Interviewer: The target is an Hpt domain-containing protein from Gemmobacter, with this sequence: MSMSETPGHSATTTRPDPLGAIRQRFLALADSYSVEIEILMEDAADPAQTAEALGEVGAIAHRVAGVAATLGFERLGDLAARLDRQLTEARRQGALSVDSHDGLIREFHAAMEDLLERGRR

The starting minibinder is: NEEYEDYSEDVKEIIKAIEEDDLEEAAELLESKKLDEDDLYELAFVLNNSEELFSSFSKWIKSGGPSNEEAYDKFVELLEIILDIMEEELKSR

Co-folded model of the target and the binder:
Amino acid sequence: MSMSETPGHSATTTRPDPLGAIRQRFLALADSYSVEIEILMEDAADPAQTAEALGEVGAIAHRVAGVAATLGFERLGDLAARLDRQLTEARRQGALSVDSHDGLIREFHAAMEDLLERGRR
Amino acid sequence: NEEYEDYSEDVKEIIKAIEEDDLEEAAELLESKKLDEDDLYELAFVLNNSEELFSSFSKWIKSGGPSNEEAYDKFVELLEIILDIMEEELKSR
């Protein structure tokens, strides 16, 4: 007699988990962002492109932070939020540099790649 | 700030409830208001551009979101619009 329940909602019916579908869409976005970050970091190595490339990494971090935390990907969301704040402050001060930000960007990218590996199952 | 003045009164009321962490009120407003696609897009845009508002919204999602089915459906639709915005930004690169 027992029916499967949708998490966090109606206790009497079974329906697809819409957050599951949203998480899958986010993983596809994360895959694209991961590739873009690799390209942007190659671009940032050219001094003429550093500020713009790192600014774009910051834009990615901003979008990821809000959605990742929302979907329960807390480590990724936390790293994204920290990176967004760091790059925003450095941009405001005219202090964007690869050396200053490379470590946190690598952590953010690695967390994204870890999530993508888990999500492919 | 002045960015909200052109938004519908329904959208502004929901934003205020989320700002105050009154998530039960936000859920009641999502259920009772007749939000059209433009209203939902305004909400999504505001949430996606404010870390503090989105943080409150994220806590709501982690708790399972609205328990009311109609409110939950709007809530899911809002998340889908946020993802639509992100996908569109990627295409424009």
């Amino acid at each position: 007699m027992s029916m499967s329940e949708t998490p966090g909602h109606s206790a009497t019916t079974t329906r697809p988990d819409p957050l599951g579908a949203i998480r899958q869409r986010f993983l596809a976005l994360a895959d694209s962002y991961s590739v873009e970050i690799e390209i942007l970091m190659e671009d940032a190595a050219d001094p003429a492109q550093t500020a713009e490339a790192l600014g774009e990494v910051g834009a990615i971090a901003h979008r990821v932070a809000g959605v990742a935390a929302t979907l329960g990907f807390e480590r990724l969301g936390d790293l994204a939020a920290r990176l967004d704040r760091q790059l925003t402050e450095a941009r405001r001060q005219g202090a964007l540099s690869v050396d200053s930000h490379d470590g946190l960007i690598r952590e953010f990218h690695a967390a994204m790649e870890d999530l993508l590996e888990r999500g492919r199952r | 700030n002045e960015e909200y003045e052109d938004y519908s009164e329904d959208v502004k009321e929901i934003i205020k409830a989320i700002e105050e962490d009154d998530l039960e009120e936000a859920a009641e407003l999502l259920e009772s208001k007749k939000l059209d696609e433009d209203d939902l897009y305004e909400l999504a845009f505001v949430l996606n551009n404010s870390e503090e508002l989105f943080s409150s919204f994220s806590k709501w999602i982690k708790s399972g979101g609205p328990s009311n089915e109609e409110a939950y459906d709007k809530f899911v639709e809002l998340l889908e619009i946020i993802l639509d915005i992100m996908e569109e930004e990627l295409k424009s690169r």

Designer: All structures and binding effects here are computed, not measured.

Interviewer: Would the binder's Y72→A mutation loosen its grip?

Designer: No, the predicted grip stays about the same. Tyrosine rests against target R15 and P18, while alanine makes no lasting contact, so that packing seems dispensable. The starting design remains the current lead.

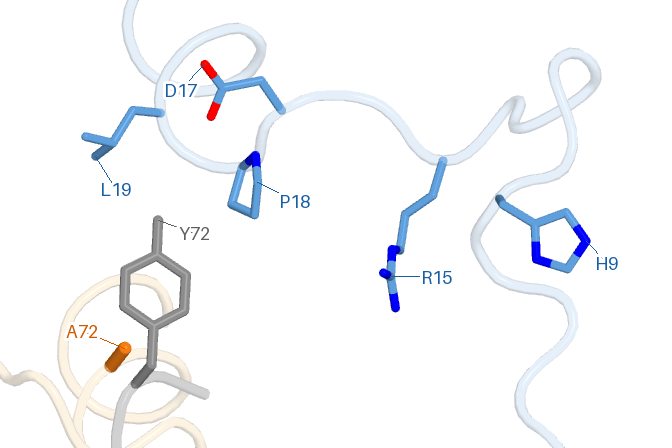
Y72→A near target R15 and P18, with the old side chain gray, the new one orange and target residues blue. Each close-up shows one of several predicted models, with close polar atoms joined by dashes; the text follows the consensus of the predictions, so the two can differ.

Interviewer: How does binding shift, if at all, with I61→L?

Designer: It hardly shifts in the prediction. These similarly sized hydrophobic side chains both touch target T70. The current lead stays.

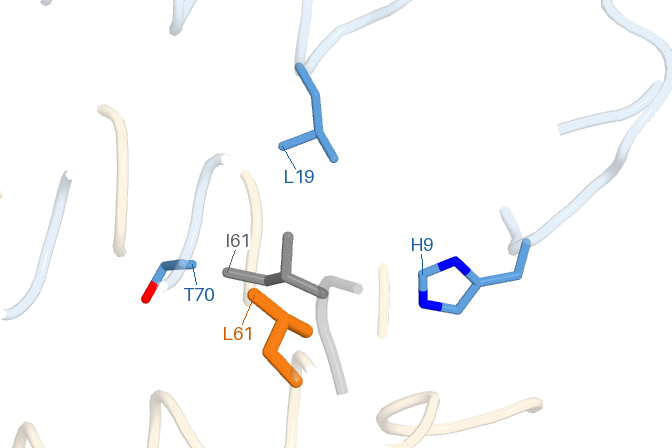
I61→L near target L19 and T70.

Interviewer: Is binding worse or better with D84→N, E87→A and L90→Y?

Designer: Far worse, as modelled, so they are dropped. Binder D84 and E87 lose their salt bridges to target R25, though asparagine still hydrogen-bonds to it. Tyrosine trades target L29 for E36. Lost charge pairing is a plausible cause, but no mutation is isolated.

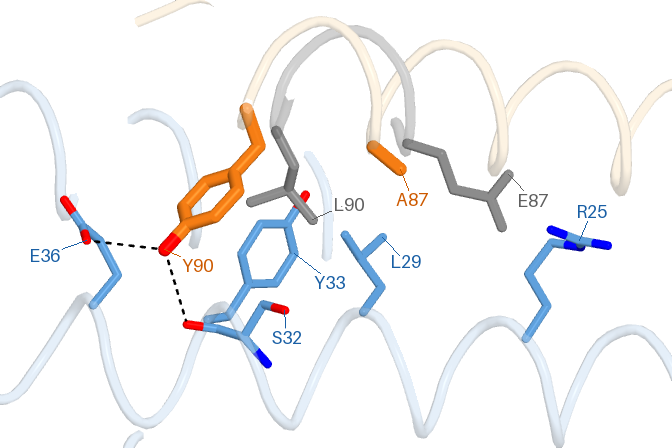
L90→Y and E87→A near target R25, L29, Y33 and E36.

Interviewer: Are S58→G, W60→H and N68→S deleterious together?

Designer: No, they are predicted to be advantageous, and this variant becomes the current lead. Glycine gives up serine's hydrogen bond to target T70, while binder F75 gains contact with T70 and binder K62 bonds to its backbone. Positions 60 and 68 have no lasting contact before or after. A smaller residue at 58 may let the helices settle differently, but the credit is shared.

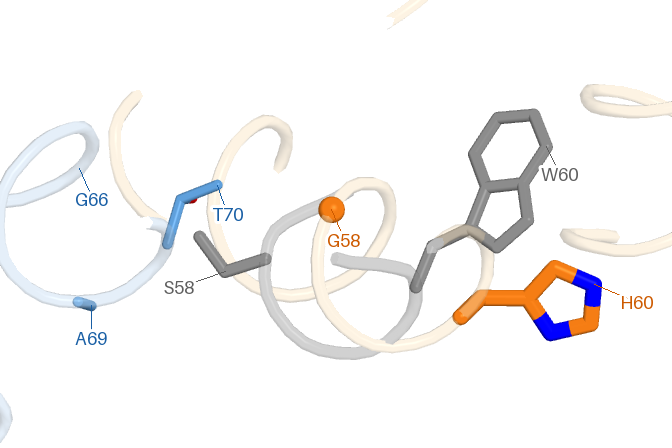
S58→G and W60→H near target G66, A69 and T70.

Interviewer: In what direction would M86→F move binding?

Designer: It is expected to stay put, so methionine remains. Phenylalanine keeps target L29 and R63 and exchanges Y33 for V67, suggesting room for either large hydrophobic residue.

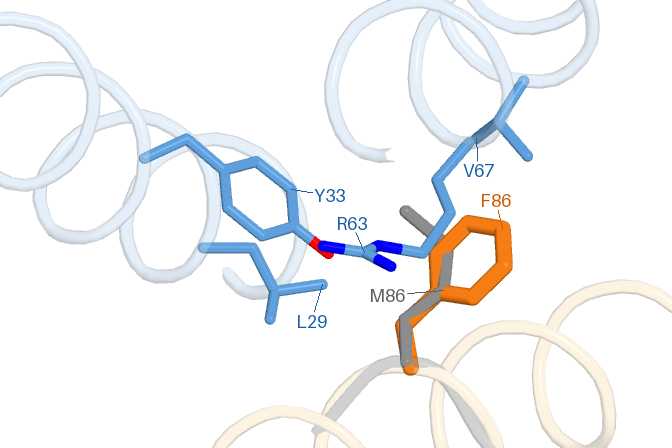
M86→F near target L29, Y33, R63 and V67.

Interviewer: Would a variant with E51→I, K62→R and E87→Q lose grip?

Designer: No, its computed grip is much the same, and the current lead stands. Isoleucine adds contacts with target H62 and D84, and arginine forms a salt bridge to target E74. Glutamine reduces the bridge with target R25 to a hydrogen bond, but binder E80 picks up a bridge there, perhaps compensating.

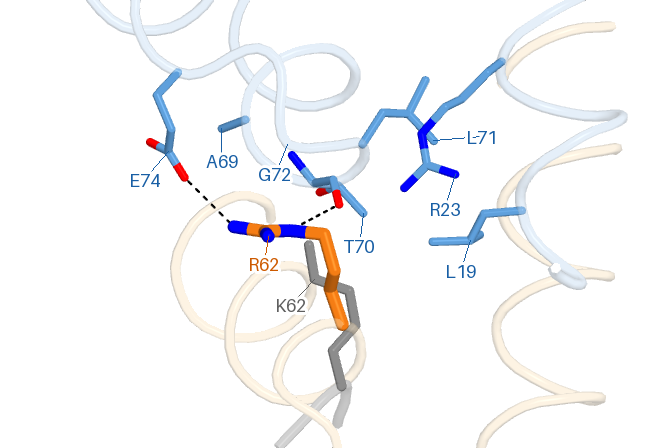
K62→R near target L19, T70 and E74.

Interviewer: How does binding shift with E80→D, D84→R and E87→K?

Designer: Sharply downward in the prediction, so none is kept. Binder positions 84 and 87 turn positive and lose their bridges to target R25. The new bridge from binder D80 apparently cannot make up for placing like charges near that arginine.

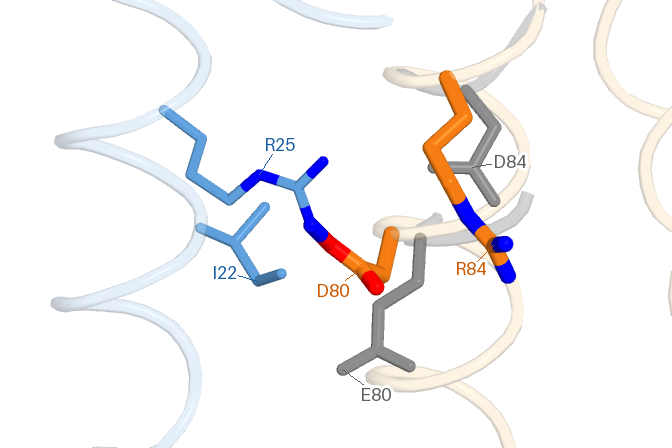
E80→D and D84→R near target I22 and R25.

Interviewer: Is binding worse or better with N48→L, I61→L, S67→M and I82→M?

Designer: Better, as modelled, making this the current lead. Binder L48 lies against target R63 and G66, which replaces asparagine's glancing contacts, and binder M82 settles against target V67, which isoleucine only grazes. Positions 61 and 67 make no lasting contact. Added hydrophobic packing may explain the gain, though no single mutation can claim it.

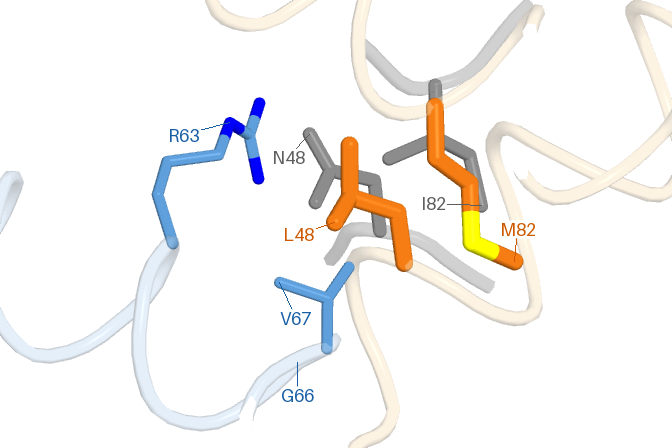
N48→L and I82→M near target R63, G66 and V67.

Interviewer: Is the combination F45→S, K59→E, L79→D and L90→V deleterious?

Designer: Yes, severely so in the prediction, and it is discarded. Binder L79 nestles among target I22, T70 and L71, whereas aspartate only hydrogen-bonds to T70. Putting a charge in that largely hydrophobic patch is probably costly. Valine also leaves target S32 and Y33 for L29, serine loses a faint touch on target R63, and glutamate gains a bridge to target R85.

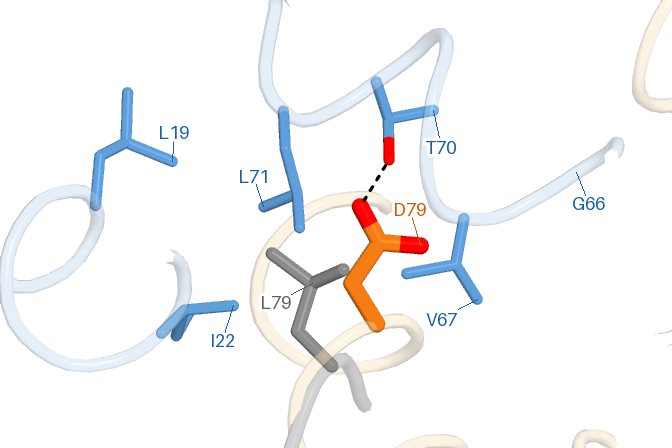
L79→D near target I22, T70 and L71.

Interviewer: Which way would K59→H, E89→R and R93→H move binding?

Designer: Far downward, by computation, so the current lead holds. Binder E89 pairs with target R63, and arginine brings a like charge close instead, which likely repels. Histidine at 93 loses the bridge to target E56, while position 59 has little contact to lose.

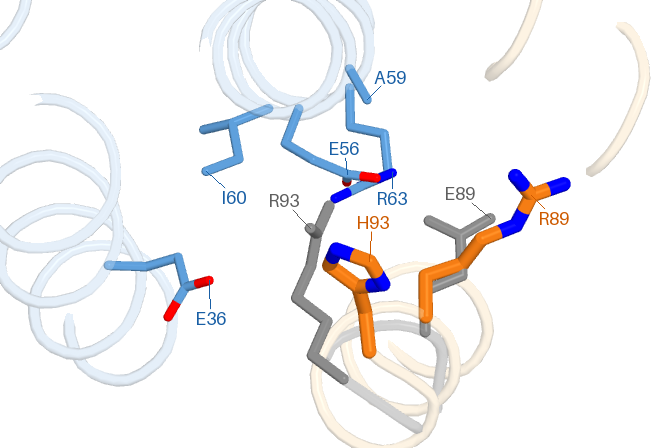
R93→H and E89→R near target E36, E56 and R63.

Interviewer: Would F45→L, N49→F and E87→I cost the binder grip?

Designer: Yes, its predicted grip loosens, and they are set aside. Phenylalanine at 49 lacks asparagine's polar side chain, keeping a backbone bond to target H62 but losing the hydrogen bond to R63. Isoleucine cannot bridge to target R25, and leucine loses a slight contact with target R63. The polar losses may be responsible.

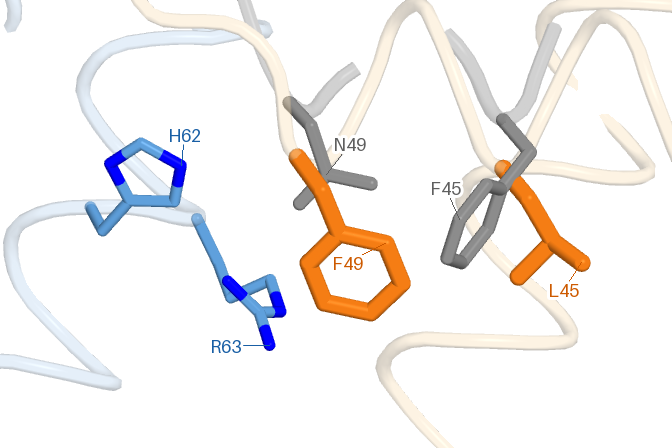
N49→F and F45→L near target H62 and R63.

Interviewer: How does binding shift with S68→G, Y72→R, E87→S and E89→V?

Designer: Steeply downward, as modelled, so these are dropped. The bridges from binder E87 to target R25 and from binder E89 to target R63 both vanish. Arginine only brushes target P18, and position 68 stays out of contact. Since Y72→A is tolerated, the lost acids are likelier causes, though arginine could bring its own cost.

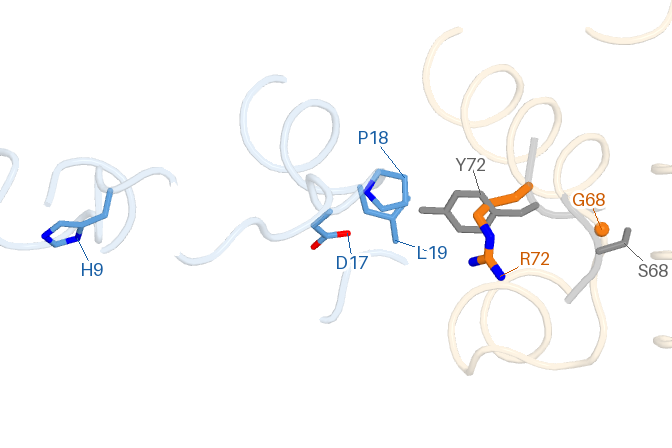
Y72→R and S68→G near target P18 and L19.

Interviewer: Is binding worse or better with E51→K, S55→A and L79→F?

Designer: Worse in the prediction, leaving the current lead in place. Lysine gains a bridge to target D84 and a hydrogen bond to H62, phenylalanine additionally reaches target L19 and V67, and position 55 stays peripheral. However, binder M82 loses target V67 and binder N49 loses its bond to target H62. The ring may crowd its neighbours, but the contacts don't settle the cause.

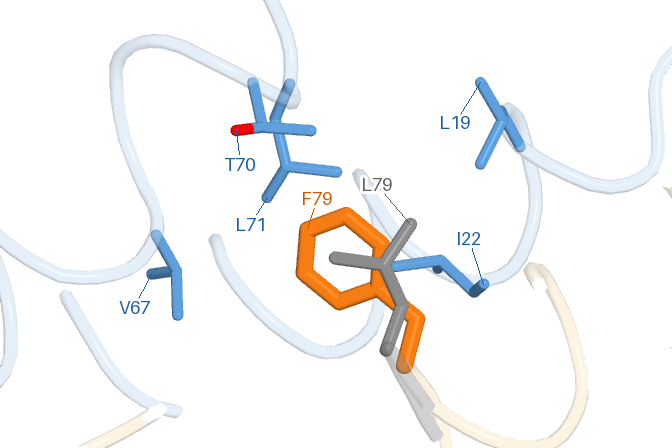
L79→F near target L19, I22, V67, T70 and L71.

Interviewer: Is E89→L deleterious?

Designer: Yes, the predicted loss is large, so glutamate stays. Leucine still touches target R63 but cannot form the salt bridge, and binder N49 loses its bond to target H62. This lone mutation suggests the negative charge matters, consistent with the variants carrying arginine or valine here.

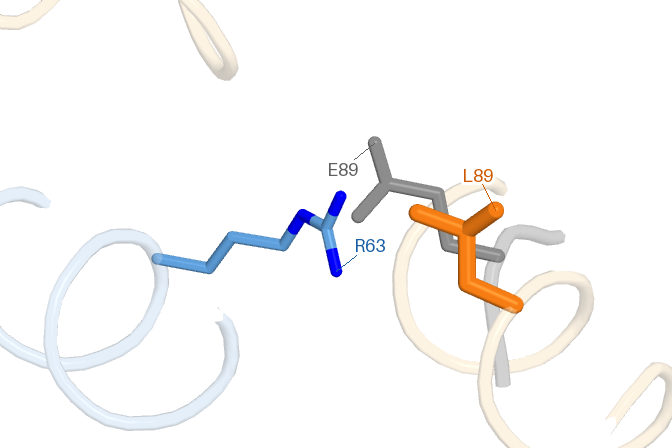
E89→L near target R63.

Interviewer: In what direction would F54→L move binding?

Designer: Upward, by computation, and it joins the current lead. Phenylalanine leans on target T70, whereas leucine sits against G66 and V67. Glycine leaves a shallow hollow on a helix, which leucine may fit better than a rigid ring.

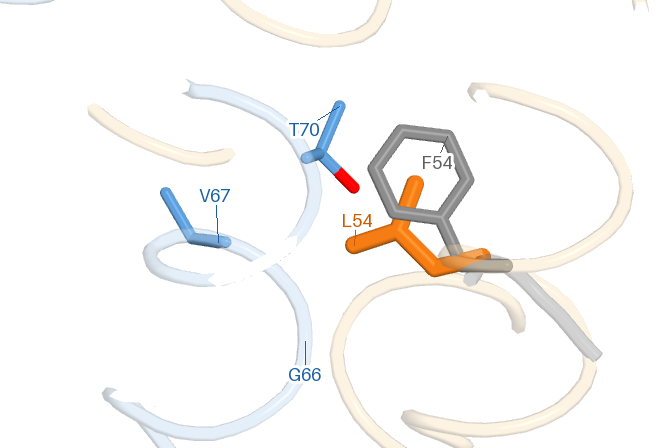
F54→L near target G66, V67 and T70.

Interviewer: Would a variant with E51→Q, L54→V, V76→P and M86→K lose grip?

Designer: Yes, its modelled grip loosens greatly and the binder shifts position, so it is rejected. Glutamine loses target A65, G66 and A81, valine loses G66 and V67, and proline loses P18 and may distort its own helix. Lysine leaves target F26, L29 and Y33, ending up by H62 and R63. With so much changing, blame cannot be assigned.

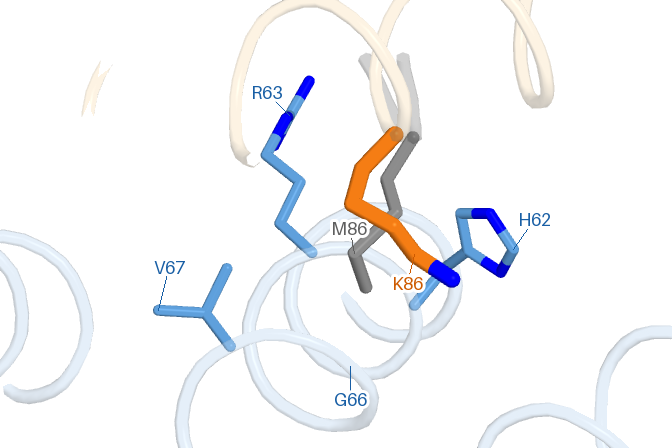
M86→K near target H62, R63, G66 and V67, with the old binder laid onto the new pose.

Interviewer: Which design comes out best?

Designer: The one carrying N48→L, F54→L, S58→G, W60→H, I61→L, S67→M, N68→S and I82→M. It is predicted to bind far better than the start, with a confidently modelled interface: NEEYEDYSEDVKEIIKAIEEDDLEEAAELLESKKLDEDDLYELAFVLLNSEELLSSFGKHLKSGGPMSEEAYDKFVELLEIMLDIMEEELKSR

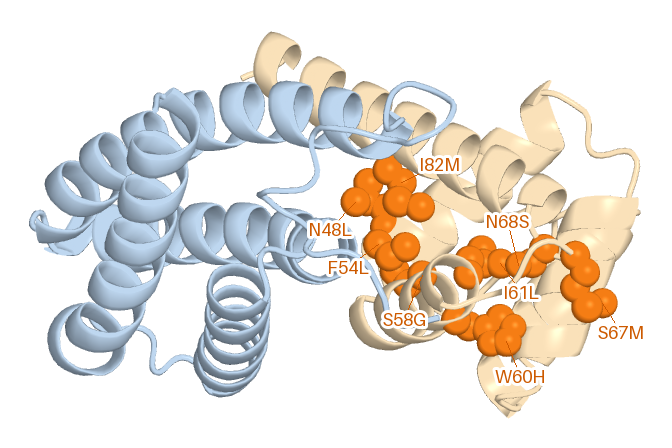
The final complex, with the target pale blue, the binder pale orange and side chains that differ from the start as orange spheres.

Interviewer: What does this target want from a binder?

Designer: The predictions favor a hydrophobic centre flanked by acids. Binder L54 fits target G66 and V67, L79 and L83 cover target I22, and methionine or phenylalanine at 86 lies against target L29. Binder E89 pairs with target R63, D84 and E87 pair with target R25, and N49 hydrogen-bonds to target H62 and R63.

The evidence is clearest for leucine at 54 and glutamate at 89. Binder L48, G58 and M82 are favored only as parts of combinations, while positions 61 and 72 tolerate some change. The predictions argue against removing the acid at 89 and, less directly, against positive charges facing either target arginine, charges at 79 or 86, and assuming that extra contacts mean tighter binding.